Our target is a toxin of the RelE/ParE family, from a type II toxin-antitoxin system in Pseudomonadota. The site is a largely helical face that mixes hydrophobic and charged side chains, with a short stretch of strand and loop alongside.

Here is the target sequence: MKIVYLESAGDDLLWMRQYYESVFPEGRSRAQKQFHAVENLLLANPFIGHETHRKSVREFSIPKTPFSFIYRVWPERIEVLRVWDERQNRSILDD

And here is the starting binder, an antibody Fv: VH: EVQLVESGGGLVQPGGSLRLSCAASGFSISEDSIHWVRQAPGKGLEWVAEFVPYKDNTYYADSVKGRFTISADTSKNTAYLQMNSLRAEDTAVYYCARGQLFFPGRSGLSDFDYWGQGTLVTVSS VL: DIQMTQSPSSLSASVGDRVTITCRASQSIRKYLAWYQQKPGKAPKLLIYSTSTLKSGVPSRFSGSRSGTDFTLTISSLQPEDFATYYCQQGYSTPSTFGQGTKVEIK

In silico complex, binder last:
């Protein structure tokens, strides 16, 4: 089982890096720990995130951050579609 | 303020060994990858080795595989490069650099946002 | 291994000139390309990551772009402090690899 970040998540990851570099640098260390802890949790428990409006698409919040994994489960991999800043307009996410 | 400070460089004979240290401050080496990048005098940059936290994974350039070992001591927030069977072509300034693990789910490969000042290793008879 | 071919190897320019440096990847690296500036006796300094994102504190005269596997660093109006050697680097695949460097010299 492996985790794969789709191109659709690329800009989200860049925003997360920029957020913790420029906007909230004090939170960077905790956010990195939580991000990697959630990656490991999803690999061990792929279906732990709640289902969304879209079939097969699940969401799991990264604790103590405004970010969530928006992902899909396959037999051999987890596909991360977005790493979504929950403070943004969610209508963009539904695409 | 992220800082990286290399030490341990010097003059060594071919076939000899040397251990470089990279002392980190302003972040934990348990959270971000540490890389060694070298630059031979008057030459370009060459990636050498990577330590990825969370997986305890190490990666090496083919030119140093089997001779160099990267490691870390999180209690000292310090990474190390053990260099054995040194050759003249290993003569270079050795930099340690921080990579980022946010980006992407690949094993710590990223750009290098902070670098140390470098430490010179000279391998000569 | 992914080879990064950088051109030109050197160039001469005057203050105020637009300078363009090109880096070609031997295969797809998506957008995972960085640009570094290095002055003599100093460590490299990250300028641009992920093709076009400026590192905090880097002047806006620096920009990056991509067309397929061809990447470009542009300095819109060269300043005296910009005379240095520039390297591209792919952070997509192990081993990470650098271009050979481009030395920008005063004319």
């Amino acid at each position: 089982m492996k985790i794969v970040y789709l191109e659709s998540a690329g800009d989200d990851l860049l925003w997360m890096r920029q957020y913790y570099e420029s906007v909230f640098p004090e939170g960077r260390s905790r956010a990195q720990k939580q991000f990697h802890a959630v990656e490991n949790l999803l690999l061990a428990n792929p279906f732990i995130g709640h289902e969304t409006h879209r079939k097969s698409v699940r969401e799991f919040s990264i604790p103590k951050t405004p970010f969530s994994f928006i992902y899909r489960v396959w037999p051999e991999r987890i596909e991360v579609l977005r790493v979504w800043d929950e403070r943004q307009n969610r209508s963009i996410l539904d695409d | 303020e992220v800082q990286l400070v290399e030490s341990g460089g010097g003059l060594v004979q071919p076939g000899g060994s040397l251990r470089l240290s990279c002392a980190a401050s302003g972040f934990s080496i348990s959270e971000d990858s540490i890389h060694w990048v070298r630059q031979a005098p008057g030459k370009g940059l060459e990636w050498v080795a990577e330590f990825v936290p969370y997986k305890d994974n190490t990666y090496y350039a083919d030119s140093v595989k089997g001779r160099f070992t990267i490691s870390a001591d999180t209690s000292k927030n310090t990474a190390y490069l053990q260099m054995n069977s040194l050759r003249a072509e290993d003569t270079a300034v050795y930099y340690c650099a921080r990579g980022q693990l946010f980006f992407p789910g690949r094993s710590g490969l990223s750009d290098f946002d902070y670098w140390g000042q470098g430490t010179l290793v000279t391998v000569s008879s | 291994d992914i080879q990064m071919t950088q051109s030109p190897s050197s160039l001469s320019a005057s203050v105020g000139d637009r300078v363009t440096i090109t880096c070609r990847a031997s295969q797809s690296i998506r957008k995972y390309l960085a640009w570094y500036q290095q002055k003599p006796g100093k460590a490299p300094k990250l300028l641009i990551y992920s093709t076009s994102t400026l590192k905090s504190g880097v002047p806006s005269r620096f920009s990056g772009s991509r067309s397929g596997t061809d990447f470009t660093l542009t300095i819109s109006s060269l300043q005296p402090e910009d005379f240095a050697t520039y390297y591209c680097q792919q952070g997509y695949s192990t081993p990470s690899t650098f271009g050979q460097g481009t030395k920008v010299e005063i004319k």

Heavy-chain residues carry the prefix H:, light-chain residues carry L:, and target residues have none. Numbering runs sequentially along each chain. Every structure and binding change here is computed, and none has been measured.

We begin with aspartate in place of L:Ser56, in CDR-L2. Against the starting design, this mutant loses on predicted affinity. The serine only brushes Glu21, and with aspartate the complex cannot be placed reliably. Putting one carboxylate beside another is a plausible cause.

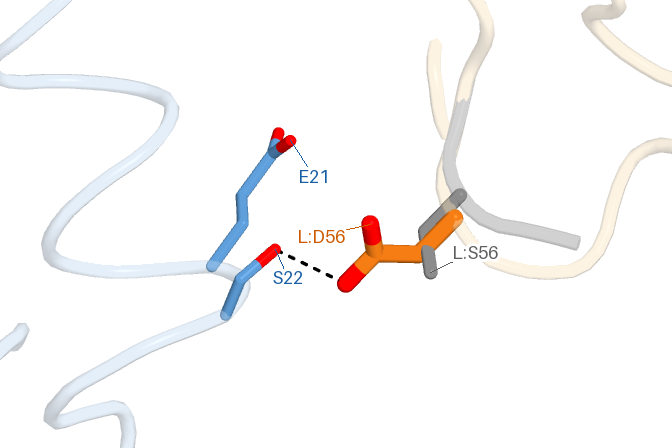
Aspartate in place of L:Ser56 near Glu21 and Ser22, with the old side chain gray, the new one orange and target residues blue. Each close-up shows one of several predicted models, with close polar atoms joined by dashes; a bond that most other predictions lack is treated as absent in the text.

Aspartate in place of L:Ser50, in the same loop, produces looser predicted binding than the start. The serine rests against Leu14, while the mutant has no dependable pose. A charge probably gives up water here and gets little back from a leucine.

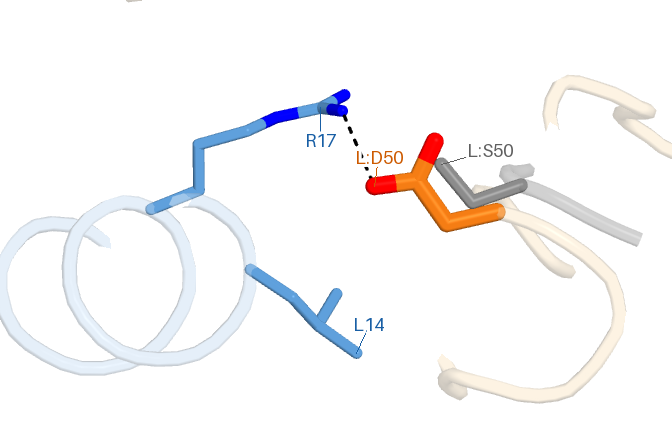
Aspartate in place of L:Ser50, with Leu14 and Arg17.

Now take threonine in place of H:Tyr54, in CDR-H2. The computed consequence is preserved binding. Both side chains lie against His36, so the aromatic ring seems to offer nothing special. We keep the starting design.

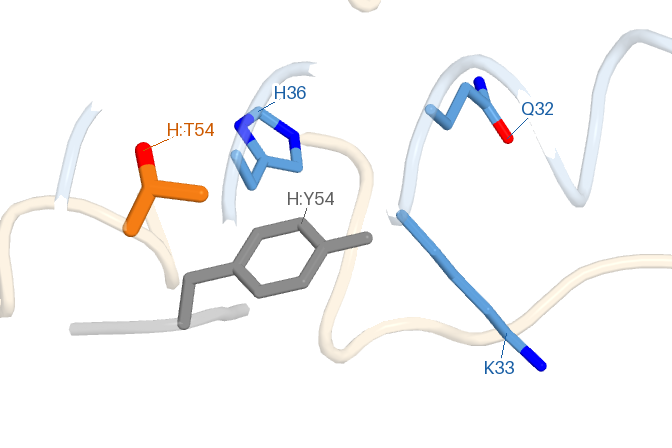
Threonine in place of H:Tyr54, with Gln32, Lys33 and His36.

With glutamine in place of H:Asp111, in CDR-H3, the mutant is expected to bind less avidly than the start. The aspartate forms a salt bridge with Arg17. Glutamine is polar but neutral, and no convincing pose emerges, which suggests that the charge matters.

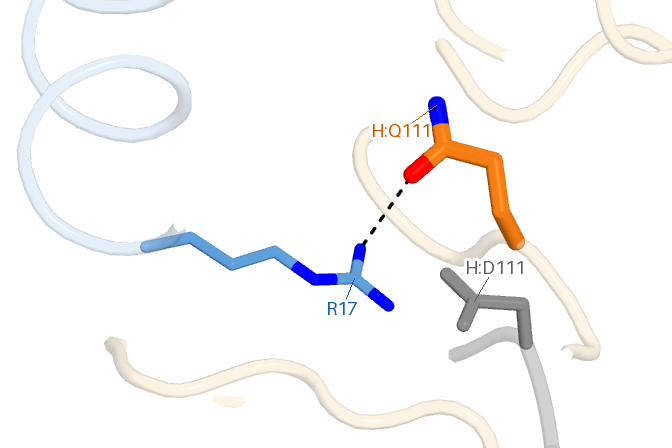
Glutamine in place of H:Asp111, with Arg17.

Aspartate in place of H:Glu31, in CDR-H1, makes the antibody a tighter binder in the model. Glutamate hydrogen-bonds to Ser29, forms a salt bridge with Lys33 and packs against both. Aspartate keeps the hydrogen bond and the bridge, packs against Gln32 instead, and adds a backbone hydrogen bond with it. The shorter side chain may let the loop sit closer. This becomes the best design so far.

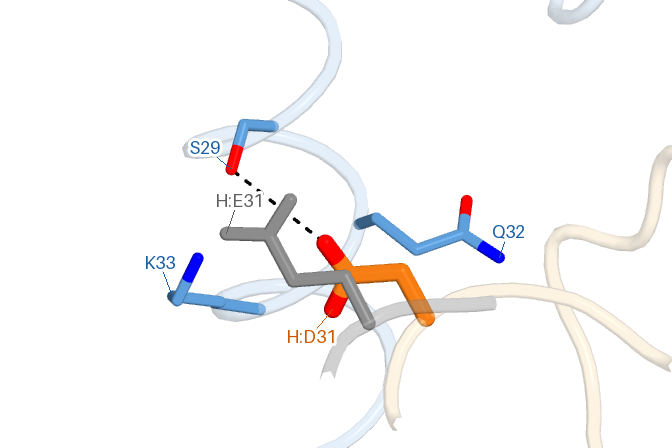
Aspartate in place of H:Glu31, with Ser29, Gln32 and Lys33.

With glutamine in place of L:Lys55, in CDR-L2, the binder is predicted to hold on more loosely than the best design so far. Lysine pairs with Glu21 in a salt bridge, which glutamine cannot supply, and the pose becomes uncertain. This acidic patch appears to favor a positive partner.

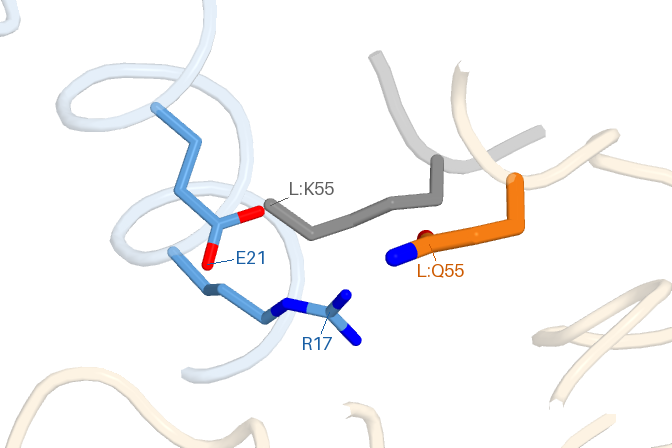
Glutamine in place of L:Lys55, with Arg17 and Glu21.

Glutamine in place of H:Asp32, in CDR-H1, loses on predicted affinity. The aspartate's salt bridge to Arg28 is no longer possible, and the model finds no trustworthy pose. H:Arg98 also lies close to Arg28, so the acid may help offset those neighboring positive charges.

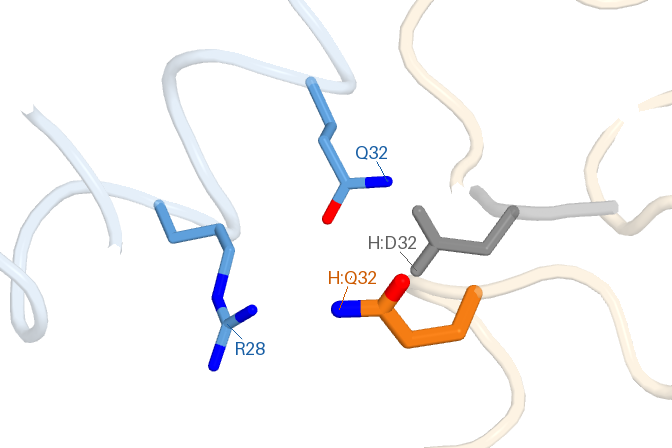
Glutamine in place of H:Asp32, with Arg28 and Gln32.

Serine in place of H:Asp31, together with lysine in place of L:Tyr32 in CDR-L1, produces computed binding equivalent to the best design so far. Serine merely grazes Ser29 and Gln32, giving up the aspartate's hydrogen bonds and salt bridge. The tyrosine hardly reached Gly10, and the lysine finds no lasting partner. L:Lys31 also loses its salt bridge to Asp11. These losses do not explain a tie, and we cannot separate the edits. Neither is kept.

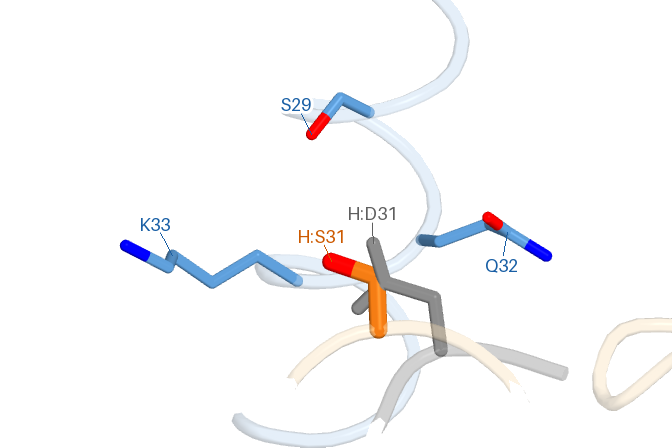
Serine in place of H:Asp31, with Ser29, Gln32 and Lys33.

Next is proline in place of H:Phe103, in CDR-H3. The predicted consequence is strengthened binding. Phenylalanine packs against Leu13 in the current model. Proline reaches Leu13, Met16 and Arg17, and its neighbor H:Pro104 now settles against Tyr5. Proline restricts the backbone, so it may hold the loop in a shape that fits this surface. We carry it forward.

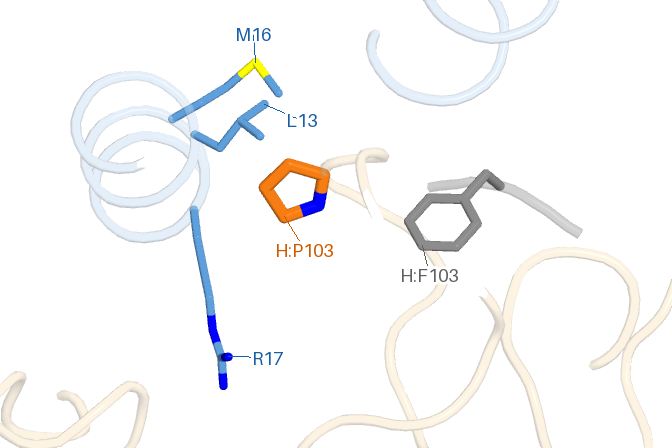
Proline in place of H:Phe103, with Leu13, Met16 and Arg17 and the old binder laid onto the new pose.

With tyrosine in place of L:Arg30, in CDR-L1, the mutant is expected to bind less avidly than the best design so far. Arginine makes only glancing contact with Glu7, whereas tyrosine packs against it. Closer contact need not help: the positive charge may attract Glu7 even from a distance.

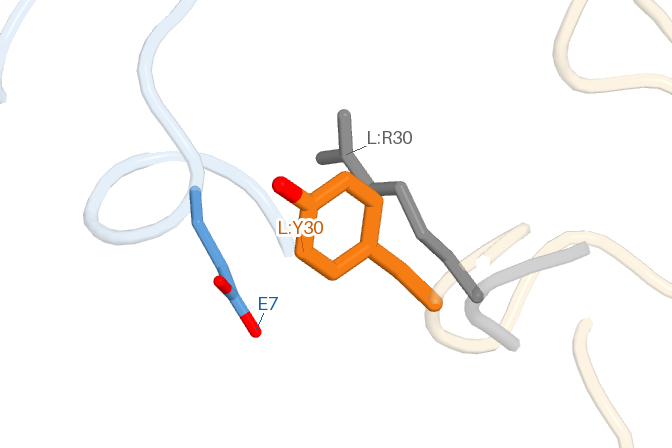
Tyrosine in place of L:Arg30, with Glu7.

Glycine in place of H:Asp113, in CDR-H3, combined with serine in place of the framework residue L:Tyr49, makes a far looser binder in the model. The aspartate only skirts Arg17, but the tyrosine packs against Leu14 and Arg17 and hydrogen-bonds to Glu21. The mutant has no reliable pose. Losing the ring could leave a gap, and glycine could loosen the loop, but we cannot divide the blame.

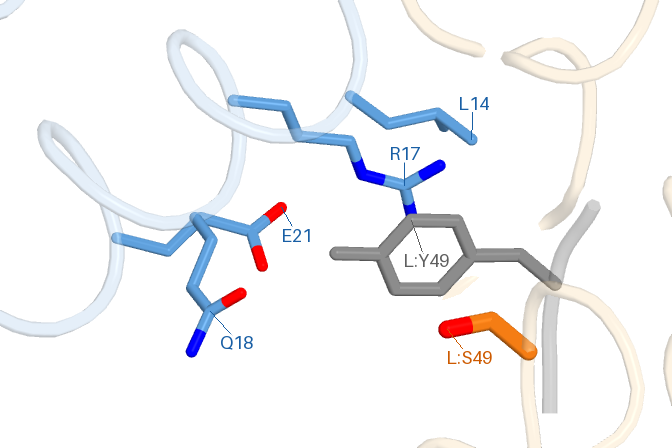
Serine in place of L:Tyr49, with Leu14, Arg17, Gln18 and Glu21.

With glutamine in place of L:Tyr49 as the only edit, the binder is predicted to grip more loosely than the best design so far. Glutamine still meets Leu14 but loses the tyrosine's contacts with Arg17 and Glu21, and a new backbone hydrogen bond between H:Leu109 and Arg17 does not compensate. Tyrosine seems suited here because it offers both a broad ring and a hydroxyl.

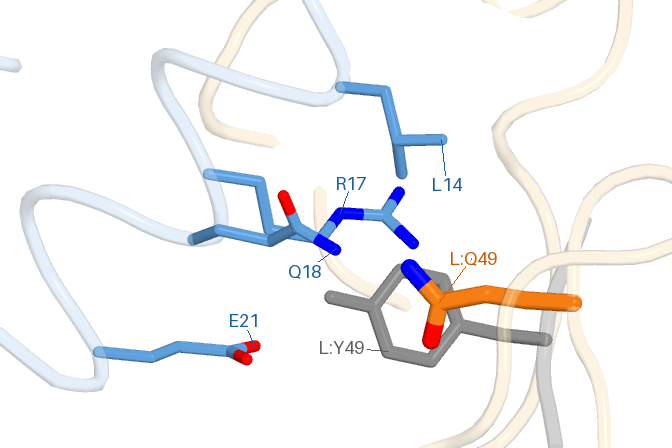
Glutamine in place of L:Tyr49, with Leu14, Arg17, Gln18 and Glu21.

Asparagine in place of L:Ser56 ties on predicted affinity with the best design so far. Serine lightly touches Glu21 and Ser22, while asparagine packs against Glu21. Since asparagine is about the size of aspartate, this supports charge as the earlier problem. The serine stays.

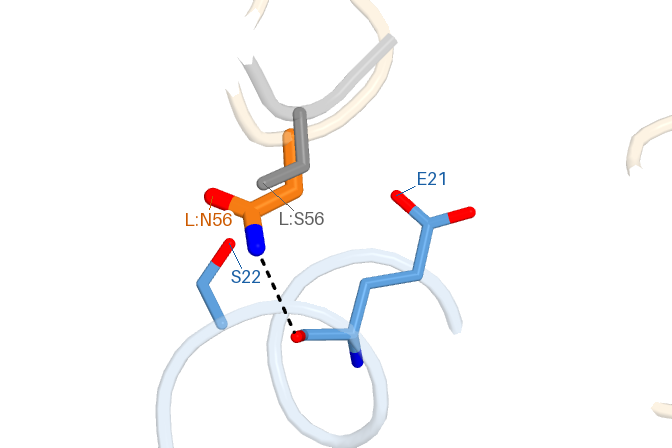
Asparagine in place of L:Ser56, with Glu21 and Ser22.

Glutamate in place of H:Phe102, in CDR-H3, produces looser modelled binding. Phenylalanine nestles among Met16, Tyr20, Arg28, Ala31, Gln32 and Phe35, with a backbone hydrogen bond to Arg28. Glutamate just brushes Arg17, and the pose shifts. L:Lys31 picks up Gly10, but H:Pro103 leaves Arg17, and H:Pro104 leaves Tyr5 and Phe35. The ring probably anchors the loop in a largely hydrophobic pocket that is a poor home for a carboxylate.

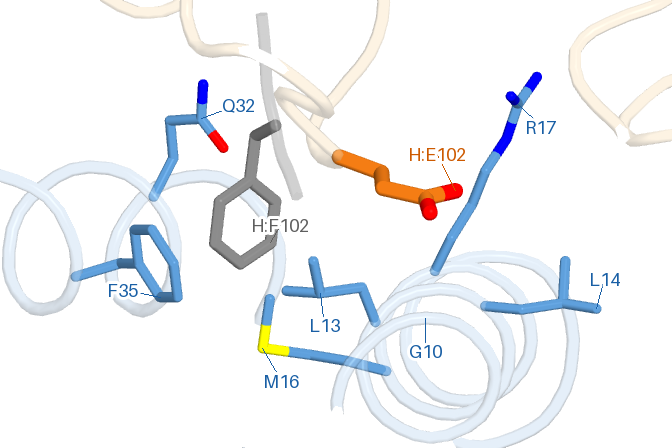
Glutamate in place of H:Phe102, with target residues including Met16, Arg17, Gln32 and Phe35.

Now consider glycine in place of H:Tyr54. The computed consequence is strengthened binding. The packing against His36 disappears and glycine makes no persistent contact, so the contacts do not explain the gain. As the threonine mutant suggested, the ring appears dispensable. This is now the best design so far.

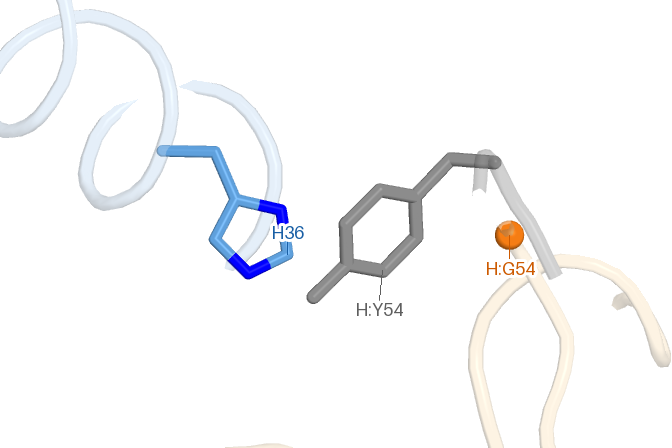
Glycine in place of H:Tyr54, with His36.

With glutamine in place of H:Gly54 and arginine in place of H:Gly105, in CDR-H3, the mutant is expected to bind more avidly still. Glutamine only grazes His36. The glycine at H:105 brushed Leu13, and the arginine has no stable partner. However, the neighboring H:Arg106 now packs against Tyr5 and hydrogen-bonds to the backbone of Tyr5 and Leu6, while H:Pro103 lets go of Leu13. The benefit may come from a rearranged loop, though neither edit can be credited alone. Both are carried forward.

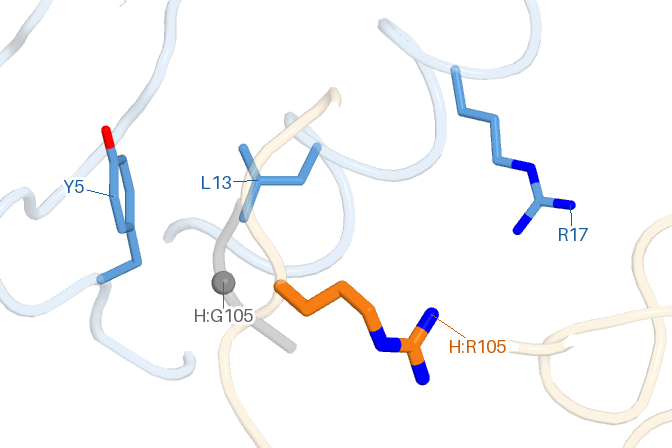
Arginine in place of H:Gly105, with Tyr5, Leu13 and Arg17.

Leucine in place of H:Pro103 makes a far looser predicted binder than the best design so far. Proline packs against Met16 and Arg17, whereas leucine scarcely reaches Leu13. H:Phe102 loses its backbone hydrogen bond to Arg28, and H:Asp31 its packing on Gln32. H:Gln100 moves its hydrogen bond from Arg17 to Arg28 while packing on Arg17, and H:Asp32 gains a hydrogen bond to Gln32. With both leucine and phenylalanine trailing proline, loop shape seems more important here than hydrophobic bulk.

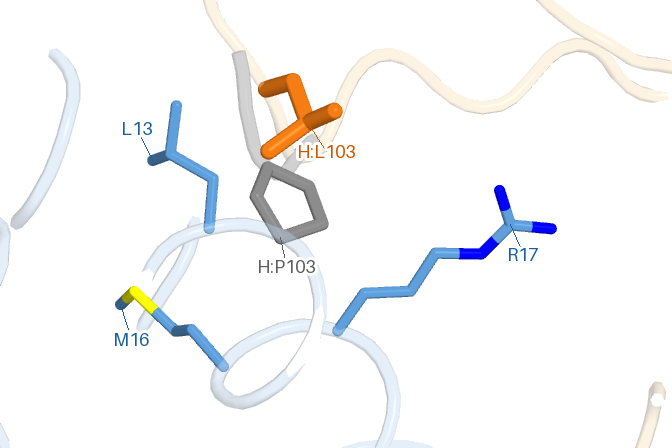
Leucine in place of H:Pro103, with Leu13, Met16 and Arg17.

The best design overall therefore carries H:Asp31, H:Gln54, H:Pro103 and H:Arg105. It is predicted to bind far better than the start, with moderate confidence in the modelled interface.

Here is its sequence: VH: EVQLVESGGGLVQPGGSLRLSCAASGFSISDDSIHWVRQAPGKGLEWVAEFVPQKDNTYYADSVKGRFTISADTSKNTAYLQMNSLRAEDTAVYYCARGQLFPPRRSGLSDFDYWGQGTLVTVSS VL: DIQMTQSPSSLSASVGDRVTITCRASQSIRKYLAWYQQKPGKAPKLLIYSTSTLKSGVPSRFSGSRSGTDFTLTISSLQPEDFATYYCQQGYSTPSTFGQGTKVEIK

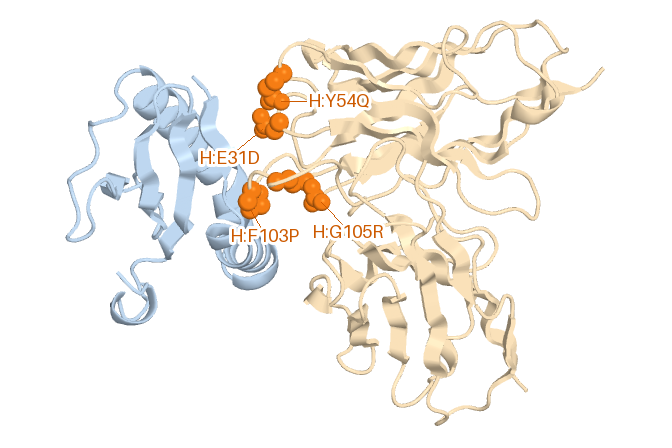
The whole final complex, with the target pale blue, the binder pale orange and side chains that differ from the start as orange spheres.

So what does this target want? The predictions favor an aromatic anchor at H:102, in the pocket lined by Met16, Tyr20 and Phe35, followed by proline at H:103. They favor a loop that brings H:Pro104 and H:Arg106 against Tyr5, and tyrosine at L:49 spanning Leu14, Arg17 and Glu21.

Around this core they favor complementary charges: aspartates at H:32 and H:111 for Arg28 and Arg17, and positive side chains at L:55 and L:30 near Glu21 and Glu7. At H:31, aspartate is preferred to glutamate, while H:54 needs no large ring. The edits to avoid, on these predictions, are those that neutralize the charge pairs, replace L:Tyr49 or H:Pro103, or put an acid beside Leu14, beside Glu21 or in the phenylalanine's pocket.